A Minibinder Against a Bacteriocin Immunity Protein

The starting design was a small helical binder that laid its first two helices against a bacteriocin immunity protein from Bacilli. The structures were all models, and computation, rather than measurement, decided whether an edit strengthened binding, weakened it or left it alone.

Target sequence: MHLSIQNQLTLLHDLLDEQITYKKVSIDEYKQIKKLVQSIITNRDVEGELLNILPEIYYYGIKGENAQSYFAHITENEQKIKRWLRMINQVKLHQSG

Starting design: DILEVVIRDAEEYEGEMSEDDPVFYALTLERLLRRAKREGRFDERQRRRAVAILERMIKRFPGNRKLREVLEKIRAL

The two are predicted to dock like this:
Amino acid sequence: MHLSIQNQLTLLHDLLDEQITYKKVSIDEYKQIKKLVQSIITNRDVEGELLNILPEIYYYGIKGENAQSYFAHITENEQKIKRWLRMINQVKLHQSG
Amino acid sequence: DILEVVIRDAEEYEGEMSEDDPVFYALTLERLLRRAKREGRFDERQRRRAVAILERMIKRFPGNRKLREVLEKIRAL
């Protein structure tokens, strides 16, 4: 993909935000989260704090693909997802600034 | 507008796409178009461009059933 790191972070943010907003997800969306994390984590411009949470988000995607209940998976991880969203937003503001 | 960015990237990148790229773009386009509809900012021209992208991707990857599934979802928006 030719999307910038900033655009990839926006897509990742939107995927996670929609999950906690609507308590809804498909298996394909977990696969998209994993693909975005893999692409972002290899980028030279990624800050160290983001590098710390990206493996957590990837693991969330893996667990989601194998979850018996997507609703339960989202609700059990909601506080983690909110923390990841805050960190992604902080990185987006810093890099654009 | 991230939807416009993804549309333009897909239009430029489709000739270079490999294995799981077409499905990623198809799913992303469908999700962003559905979001635009929920938020009252749906642009029929953007839907038409997304349909054209998926139609070209299906021609390039005719065995990929997921692309056809997503195309139907976009057409139904």

On the binder's first helix, Ile2 and Val6 rested against target Leu11, while Asp9 and Tyr13 met the target's N-terminal loop. On the second, Phe24 lay among target Met1, Gln32, Lys35 and Leu36, and Arg31 lay against target Leu15. Around these contacts were salt bridges: binder Asp20 and Asp21 paired with target Lys35, and binder Arg35, Arg38 and Lys66 with target Asp14, Glu18 and Asp28, respectively. This was our initial working design, and each mutant was compared with the working design of its day.

We began on the binder's second helix with p.Phe24Ile, and predicted affinity fell sharply. The phenylalanine had touched target Met1, Gln32, Lys35 and Leu36, but with isoleucine the binder could not be placed reliably. A shorter, branched side chain probably could not stand in for the ring.

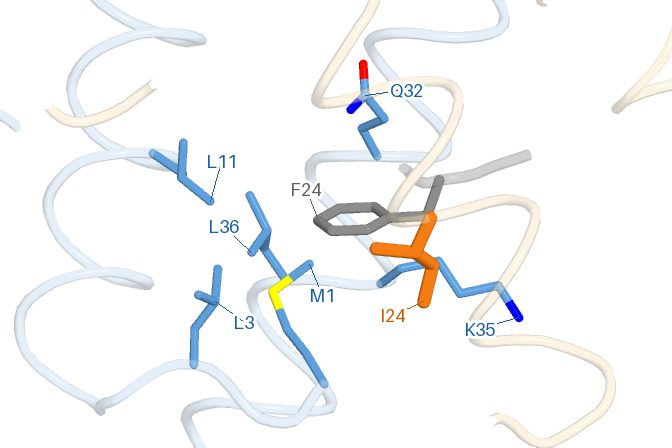
The p.Phe24Ile edit near target Met1, Gln32, Lys35 and Leu36, with the old side chain in gray, the new one in orange and target residues in blue. These views use one predicted model apiece and draw its polar contacts as dashes; only those that persist from model to model count as bonds in the text.

With p.Phe24Leu, predicted binding was much weaker. Leucine still reached target Met1, Lys35 and Leu36, but lost both the packing and the backbone hydrogen bond with Gln32. Binder Asp21 also let go of target Lys35, although binder Arg31 gained a salt bridge to target Glu18. Hydrophobicity alone did not seem to satisfy this site.

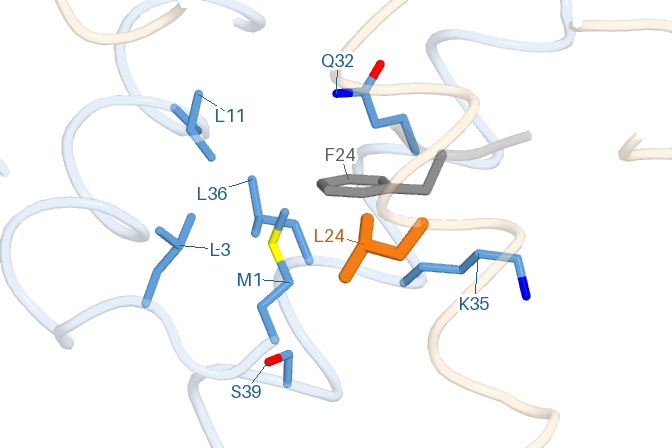
The p.Phe24Leu edit among target Met1, Gln32, Lys35 and Leu36.

Further along that helix, p.Arg31Ser was computed to be unfavorable. Arginine had lain against target Leu15, whereas serine only grazed Gln32. Binder Leu32 picked up target Leu11, but binder Phe24 lost its backbone hydrogen bond to target Gln32. Arginine has a long hydrocarbon stem as well as a charge, and serine offers neither.

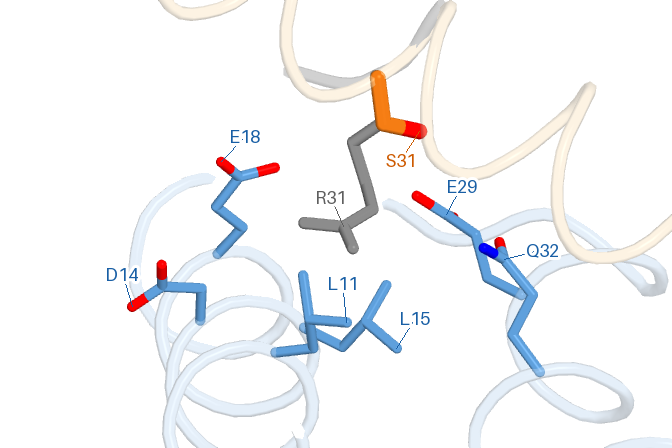
The p.Arg31Ser edit with target Leu15, Glu18 and Gln32.

The charge reversal p.Arg31Glu lowered predicted affinity. The contact with target Leu15 vanished, the glutamate found no lasting partner, and the binder settled in a different position. Target Asp14, Glu18 and Glu29 make this neighborhood acidic, so repulsion was a plausible cause.

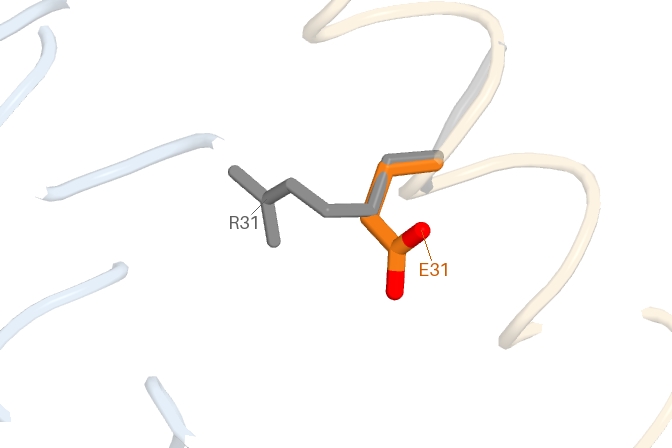
The p.Arg31Glu edit, with the old binder laid onto the new pose and no target residue close enough to be drawn.

On the first helix we tried p.Val5Ser + p.Val6Ser, and the modelled interface deteriorated greatly. Binder position 5 was marginal before and after, but position 6 gave up target Leu11 and merely brushed Leu3. New salt bridges from binder Arg31 to target Asp14, Glu18 and Glu29 did not compensate. Lost hydrophobic contact may explain this, or the helix may have suffered from the serines; the edits were not separated.

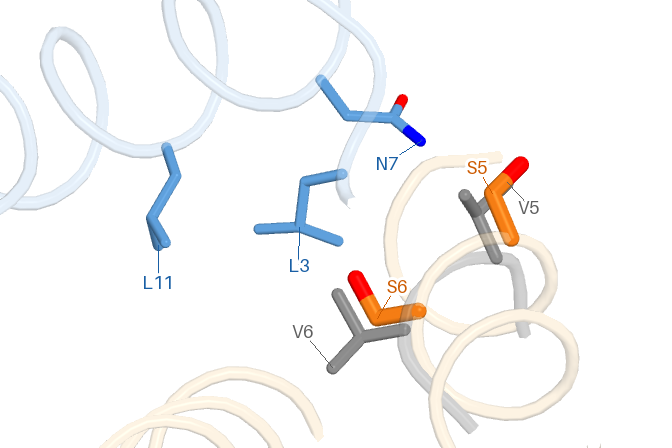
The p.Val5Ser + p.Val6Ser edits beside target Leu3, Asn7 and Leu11.

Next came p.Arg31His, for which predicted affinity was far lower. Histidine kept target Leu15 and added Glu18. As with serine, binder Leu32 gained target Leu11 and binder Phe24 lost its backbone hydrogen bond. Histidine is shorter than arginine and mostly uncharged, which may matter here, but the contacts did not explain the size of the drop.

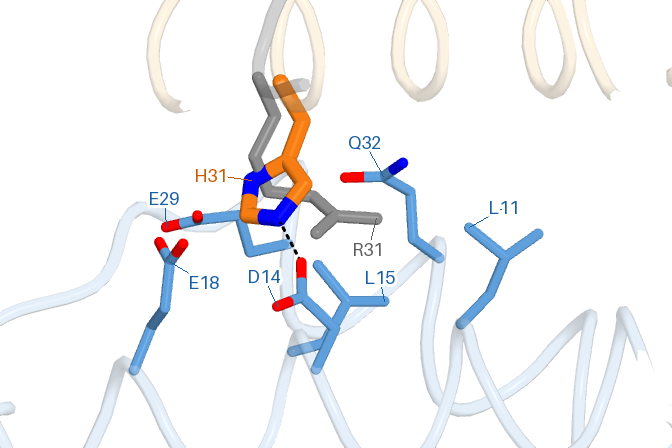
The p.Arg31His edit with target Asp14, Leu15 and Glu18.

The edit p.Phe24Tyr was computed to be highly unfavorable. Tyrosine touched the same target residues as phenylalanine, and binder Leu32 gained target Leu11, but the backbone hydrogen bond to target Gln32 disappeared. The added hydroxyl may have crowded the site or been buried without a partner. Even an aromatic substitute, then, was a poor match in the model.

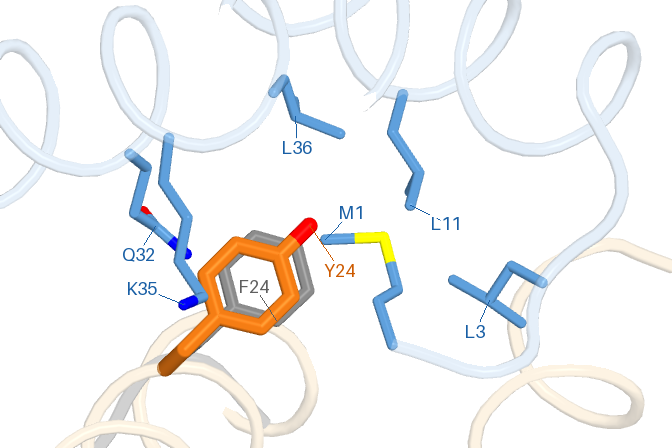
The p.Phe24Tyr edit among target Met1, Gln32, Lys35 and Leu36.

Predicted binding weakened greatly with p.Tyr13Ile + p.Lys66Tyr. Isoleucine on the first helix kept target His2 but lost Met1, including a hydrogen bond to its backbone. On the fourth helix, tyrosine traded the salt bridge with target Asp28 for a hydrogen bond and packing. Binder Phe24 also came away from target Gln32. Either edit could have been responsible.

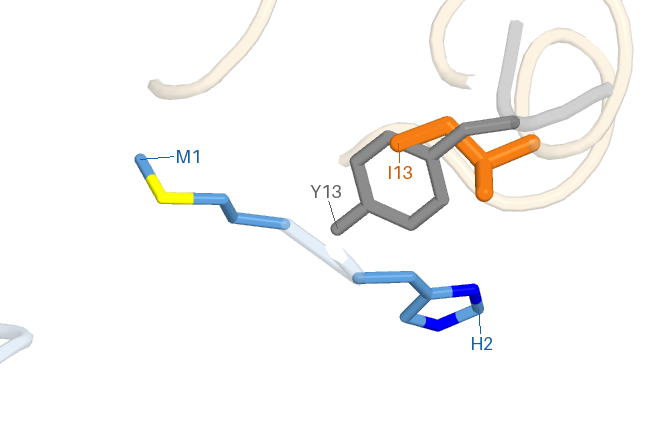
The p.Tyr13Ile edit beside target Met1 and His2.

With p.Arg35Asp on the binder's second helix, predicted affinity fell. The salt bridge to target Asp14 was gone, and the new carboxylate sat close to target Glu18. Binder Ile2 also lost target Thr10, while binder Asp20 gained packing against target Lys35. Exchanging attraction for repulsion was the likely cost.

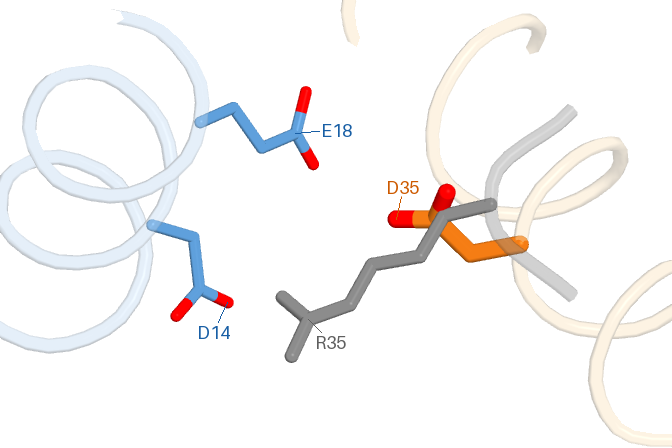
The p.Arg35Asp edit facing target Asp14 and Glu18.

The mutant p.Glu16Asn + p.Arg31Lys had much lower predicted affinity. In the binder's loop, asparagine lost the hydrogen bond that glutamate had made to target His2. Lysine retained target Leu15 and formed salt bridges with Glu18 and Glu29, but binder Phe24 again lost its backbone hydrogen bond. Added charge pairs did not guarantee a gain, and the blame could not be assigned to one edit.

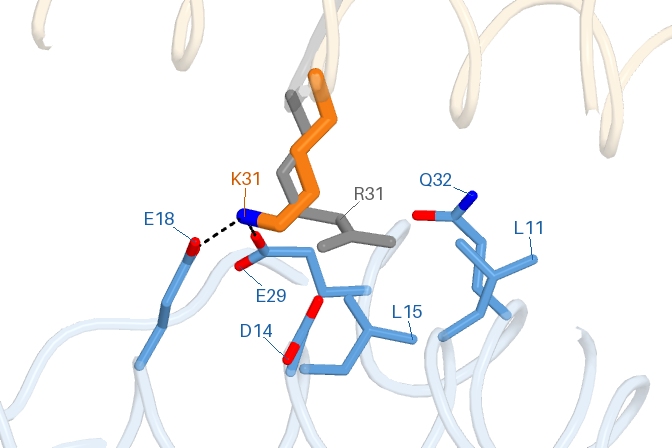
The p.Arg31Lys edit with target Leu15, Glu18 and Glu29.

We then tried p.Asp9Phe + p.Arg35Lys, and the modelled interface deteriorated. Phenylalanine lay against target His2 and Leu3, as aspartate had, while the lysine bridged to target Glu18 as well as Asp14. Binder Tyr25 gained target Leu3 and binder Arg31 paired with target Asp14, but binder Tyr13 lost target His2. This mutant alone could not tell us what each edit contributed.

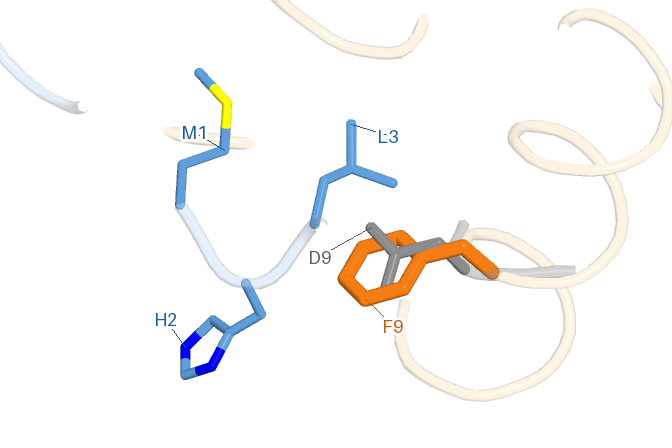
The p.Asp9Phe edit beside target Met1, His2 and Leu3.

For p.Phe24Ala, predicted binding was far weaker. As with isoleucine, no dependable bound arrangement emerged. A methyl group presumably left the space among target Met1, Gln32, Lys35 and Leu36 empty. Taken together, the substitutions suggested that this site needed phenylalanine's particular size, flat shape and nonpolar edge.

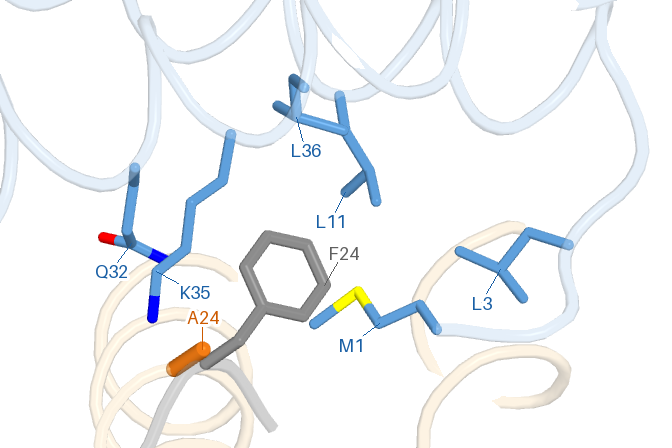
The p.Phe24Ala edit with target Met1, Gln32, Lys35 and Leu36.

Predicted affinity was lower with p.Arg31Leu. Leucine kept target Leu15 and also touched Asp14 and Glu18. Elsewhere, binder Leu32 reached target Leu11, binder Arg34 paired with target Glu18, and binder Arg35 added packing against target Asp14. Despite this extra contact, a purely nonpolar side chain apparently suited the acidic surroundings less well than arginine. The starting sequence remained the working design.

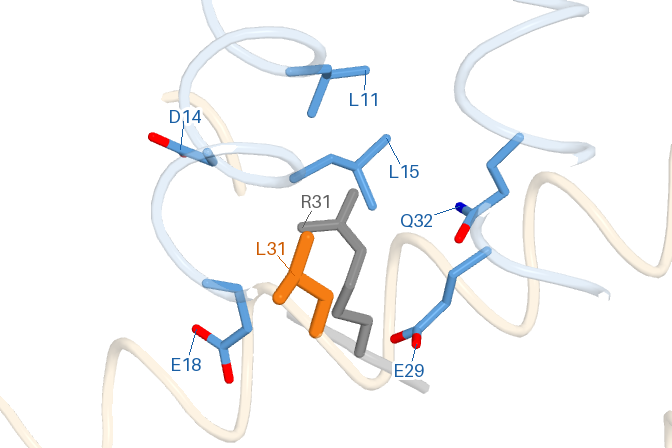
The p.Arg31Leu edit with target Asp14, Leu15 and Glu18.

We made p.Arg35Lys on its own, and predicted affinity rose. Where arginine had paired only with target Asp14, lysine engaged Glu18 too. Binder Arg31 gained a salt bridge to target Asp14, and binder Asp20 settled against target Lys35. The lysine's charge seemed better placed between the acids. This also implicated p.Asp9Phe in the earlier double mutant, perhaps because a bulky ring displaced binder Tyr13 from target His2. The single mutant became the working design.

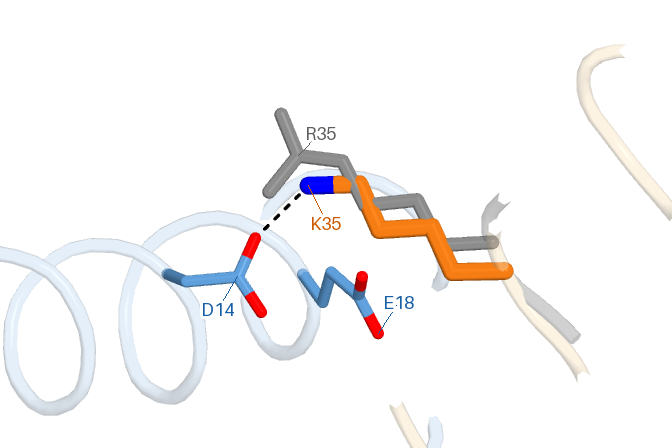
The p.Arg35Lys edit facing target Asp14 and Glu18.

On that background, p.Leu27Ala improved the modelled interface. Leucine, on the second helix, had touched target Asp28 and Gln32; alanine touched only Gln32. Binder Arg31 now lay against target Glu29 and hydrogen bonded to Gln32, while binder Thr28 lost its own bond to that glutamine. Binder Lys35 added packing against target Glu18. Removing hydrophobic bulk from a polar patch may have let the neighbors settle better. We carried this edit forward too.

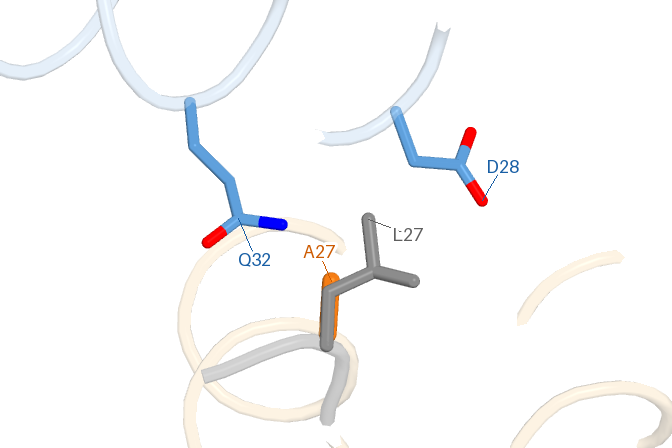
The p.Leu27Ala edit beside target Asp28 and Gln32.

Adding p.Asp1Ser + p.Glu39Arg made predicted binding stronger. The binder's first residue had no persistent target contact in either form. Glu39, on its second helix, had been close to target Glu18, and arginine removed that like-charge pairing without finding a partner. Binder Glu12 gained target His2, and binder Asp20 made a backbone hydrogen bond with target Lys35. Reduced repulsion was a reasonable explanation, though neither edit was tested alone. Both joined the working design.

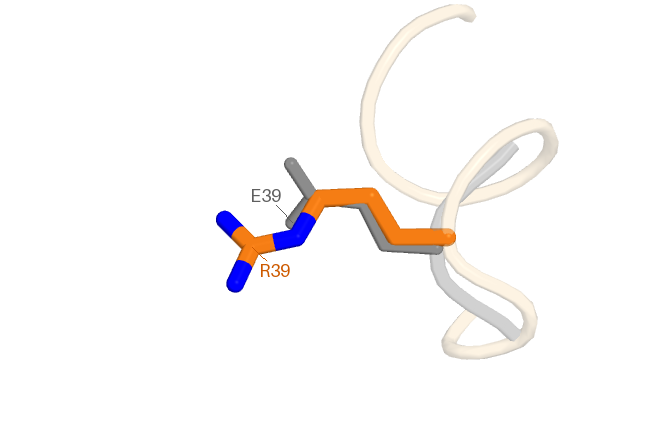
The p.Glu39Arg edit, with no target residue close enough to be drawn.

With p.Tyr13Leu, predicted affinity dropped steeply. Leucine touched target His2, as tyrosine did in the working design. However, binder Asp9 lost its hydrogen bond to that histidine, binder Glu12 lost contact with it, and binder Asp20 lost its backbone bond to target Lys35. The tyrosine probably helped organize its neighbors, which would also fit the earlier isoleucine mutant. We kept it.

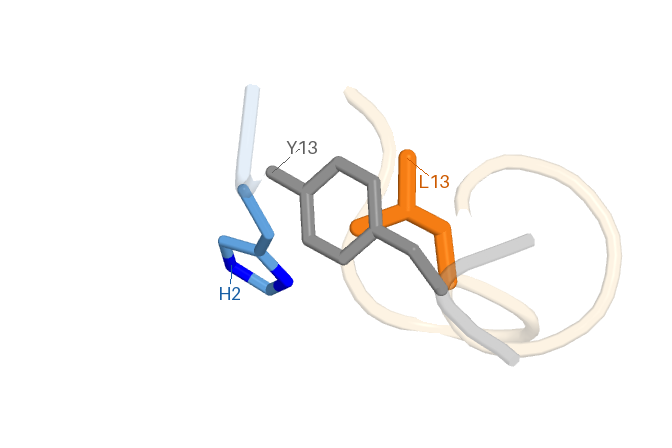
The p.Tyr13Leu edit beside target His2.

The combination p.Val6Ala + p.Arg31Glu was computed to be strongly unfavorable, and the binder no longer had a trustworthy placement. In the working design, Val6 covered target Leu11, and Arg31 engaged target Asp14, Leu15, Glu29 and Gln32. The glutamate had already been costly on the starting background, and shrinking the valine may have compounded that. Neither edit was kept.

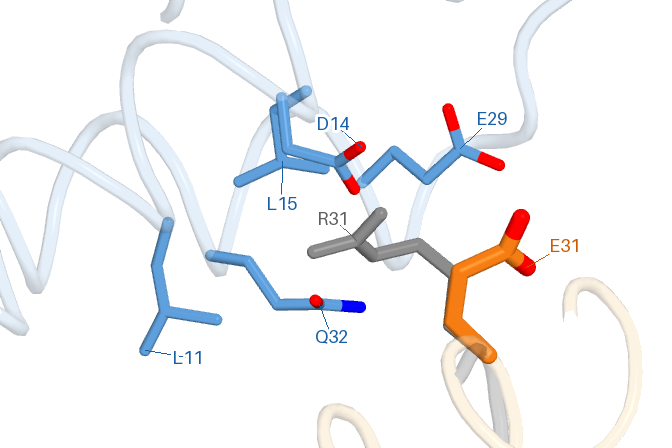
The p.Arg31Glu edit, with the mutant laid onto the earlier design's pose, near target Asp14, Leu15, Glu29 and Gln32.

The best design overall was therefore p.Asp1Ser + p.Leu27Ala + p.Arg35Lys + p.Glu39Arg. Its predicted binding was much stronger than that of the starting design, and its interface was modelled with confidence.

Final design: SILEVVIRDAEEYEGEMSEDDPVFYAATLERLLRKAKRRGRFDERQRRRAVAILERMIKRFPGNRKLREVLEKIRAL

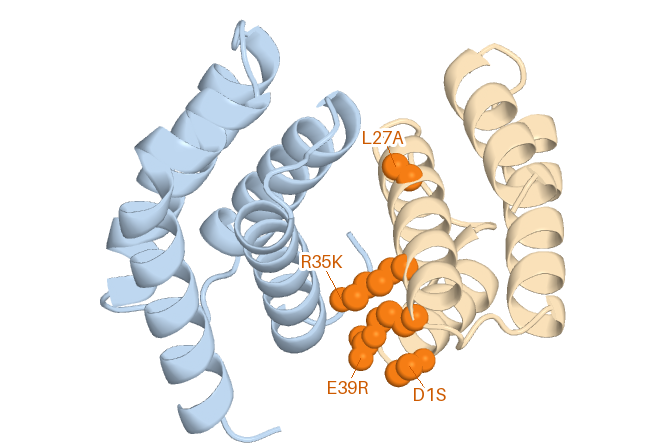
The whole final complex, with the target in pale blue, the binder in pale orange and the side chains that differ from the start as orange spheres.

So what did this target want? The predictions favored keeping binder Phe24 among target Met1, Gln32, Lys35 and Leu36, and binder Tyr13 and Asp9 beside target His2. They were also consistent with nonpolar cover for target Leu11 from binder Val6, though that position was only changed alongside others. Binder Ile2 and Thr28 contacted the same leucine, and binder Asp21 paired with target Lys35, but these went untested.

Toward target Asp14, Glu18 and Glu29, the predictions favored positive charge of a particular shape: arginine at binder position 31, where it could also lie against target Leu15, and lysine at binder position 35, with Arg38 alongside. Facing target Asp28 and Gln32, they preferred a small alanine at binder position 27. They argued against acids at binder positions 31 and 35, and possibly 39, against aliphatic replacements for either key aromatic residue, and against even an added hydroxyl on Phe24. Extra contacts were worth little in these models when the supporting side chains had been disturbed.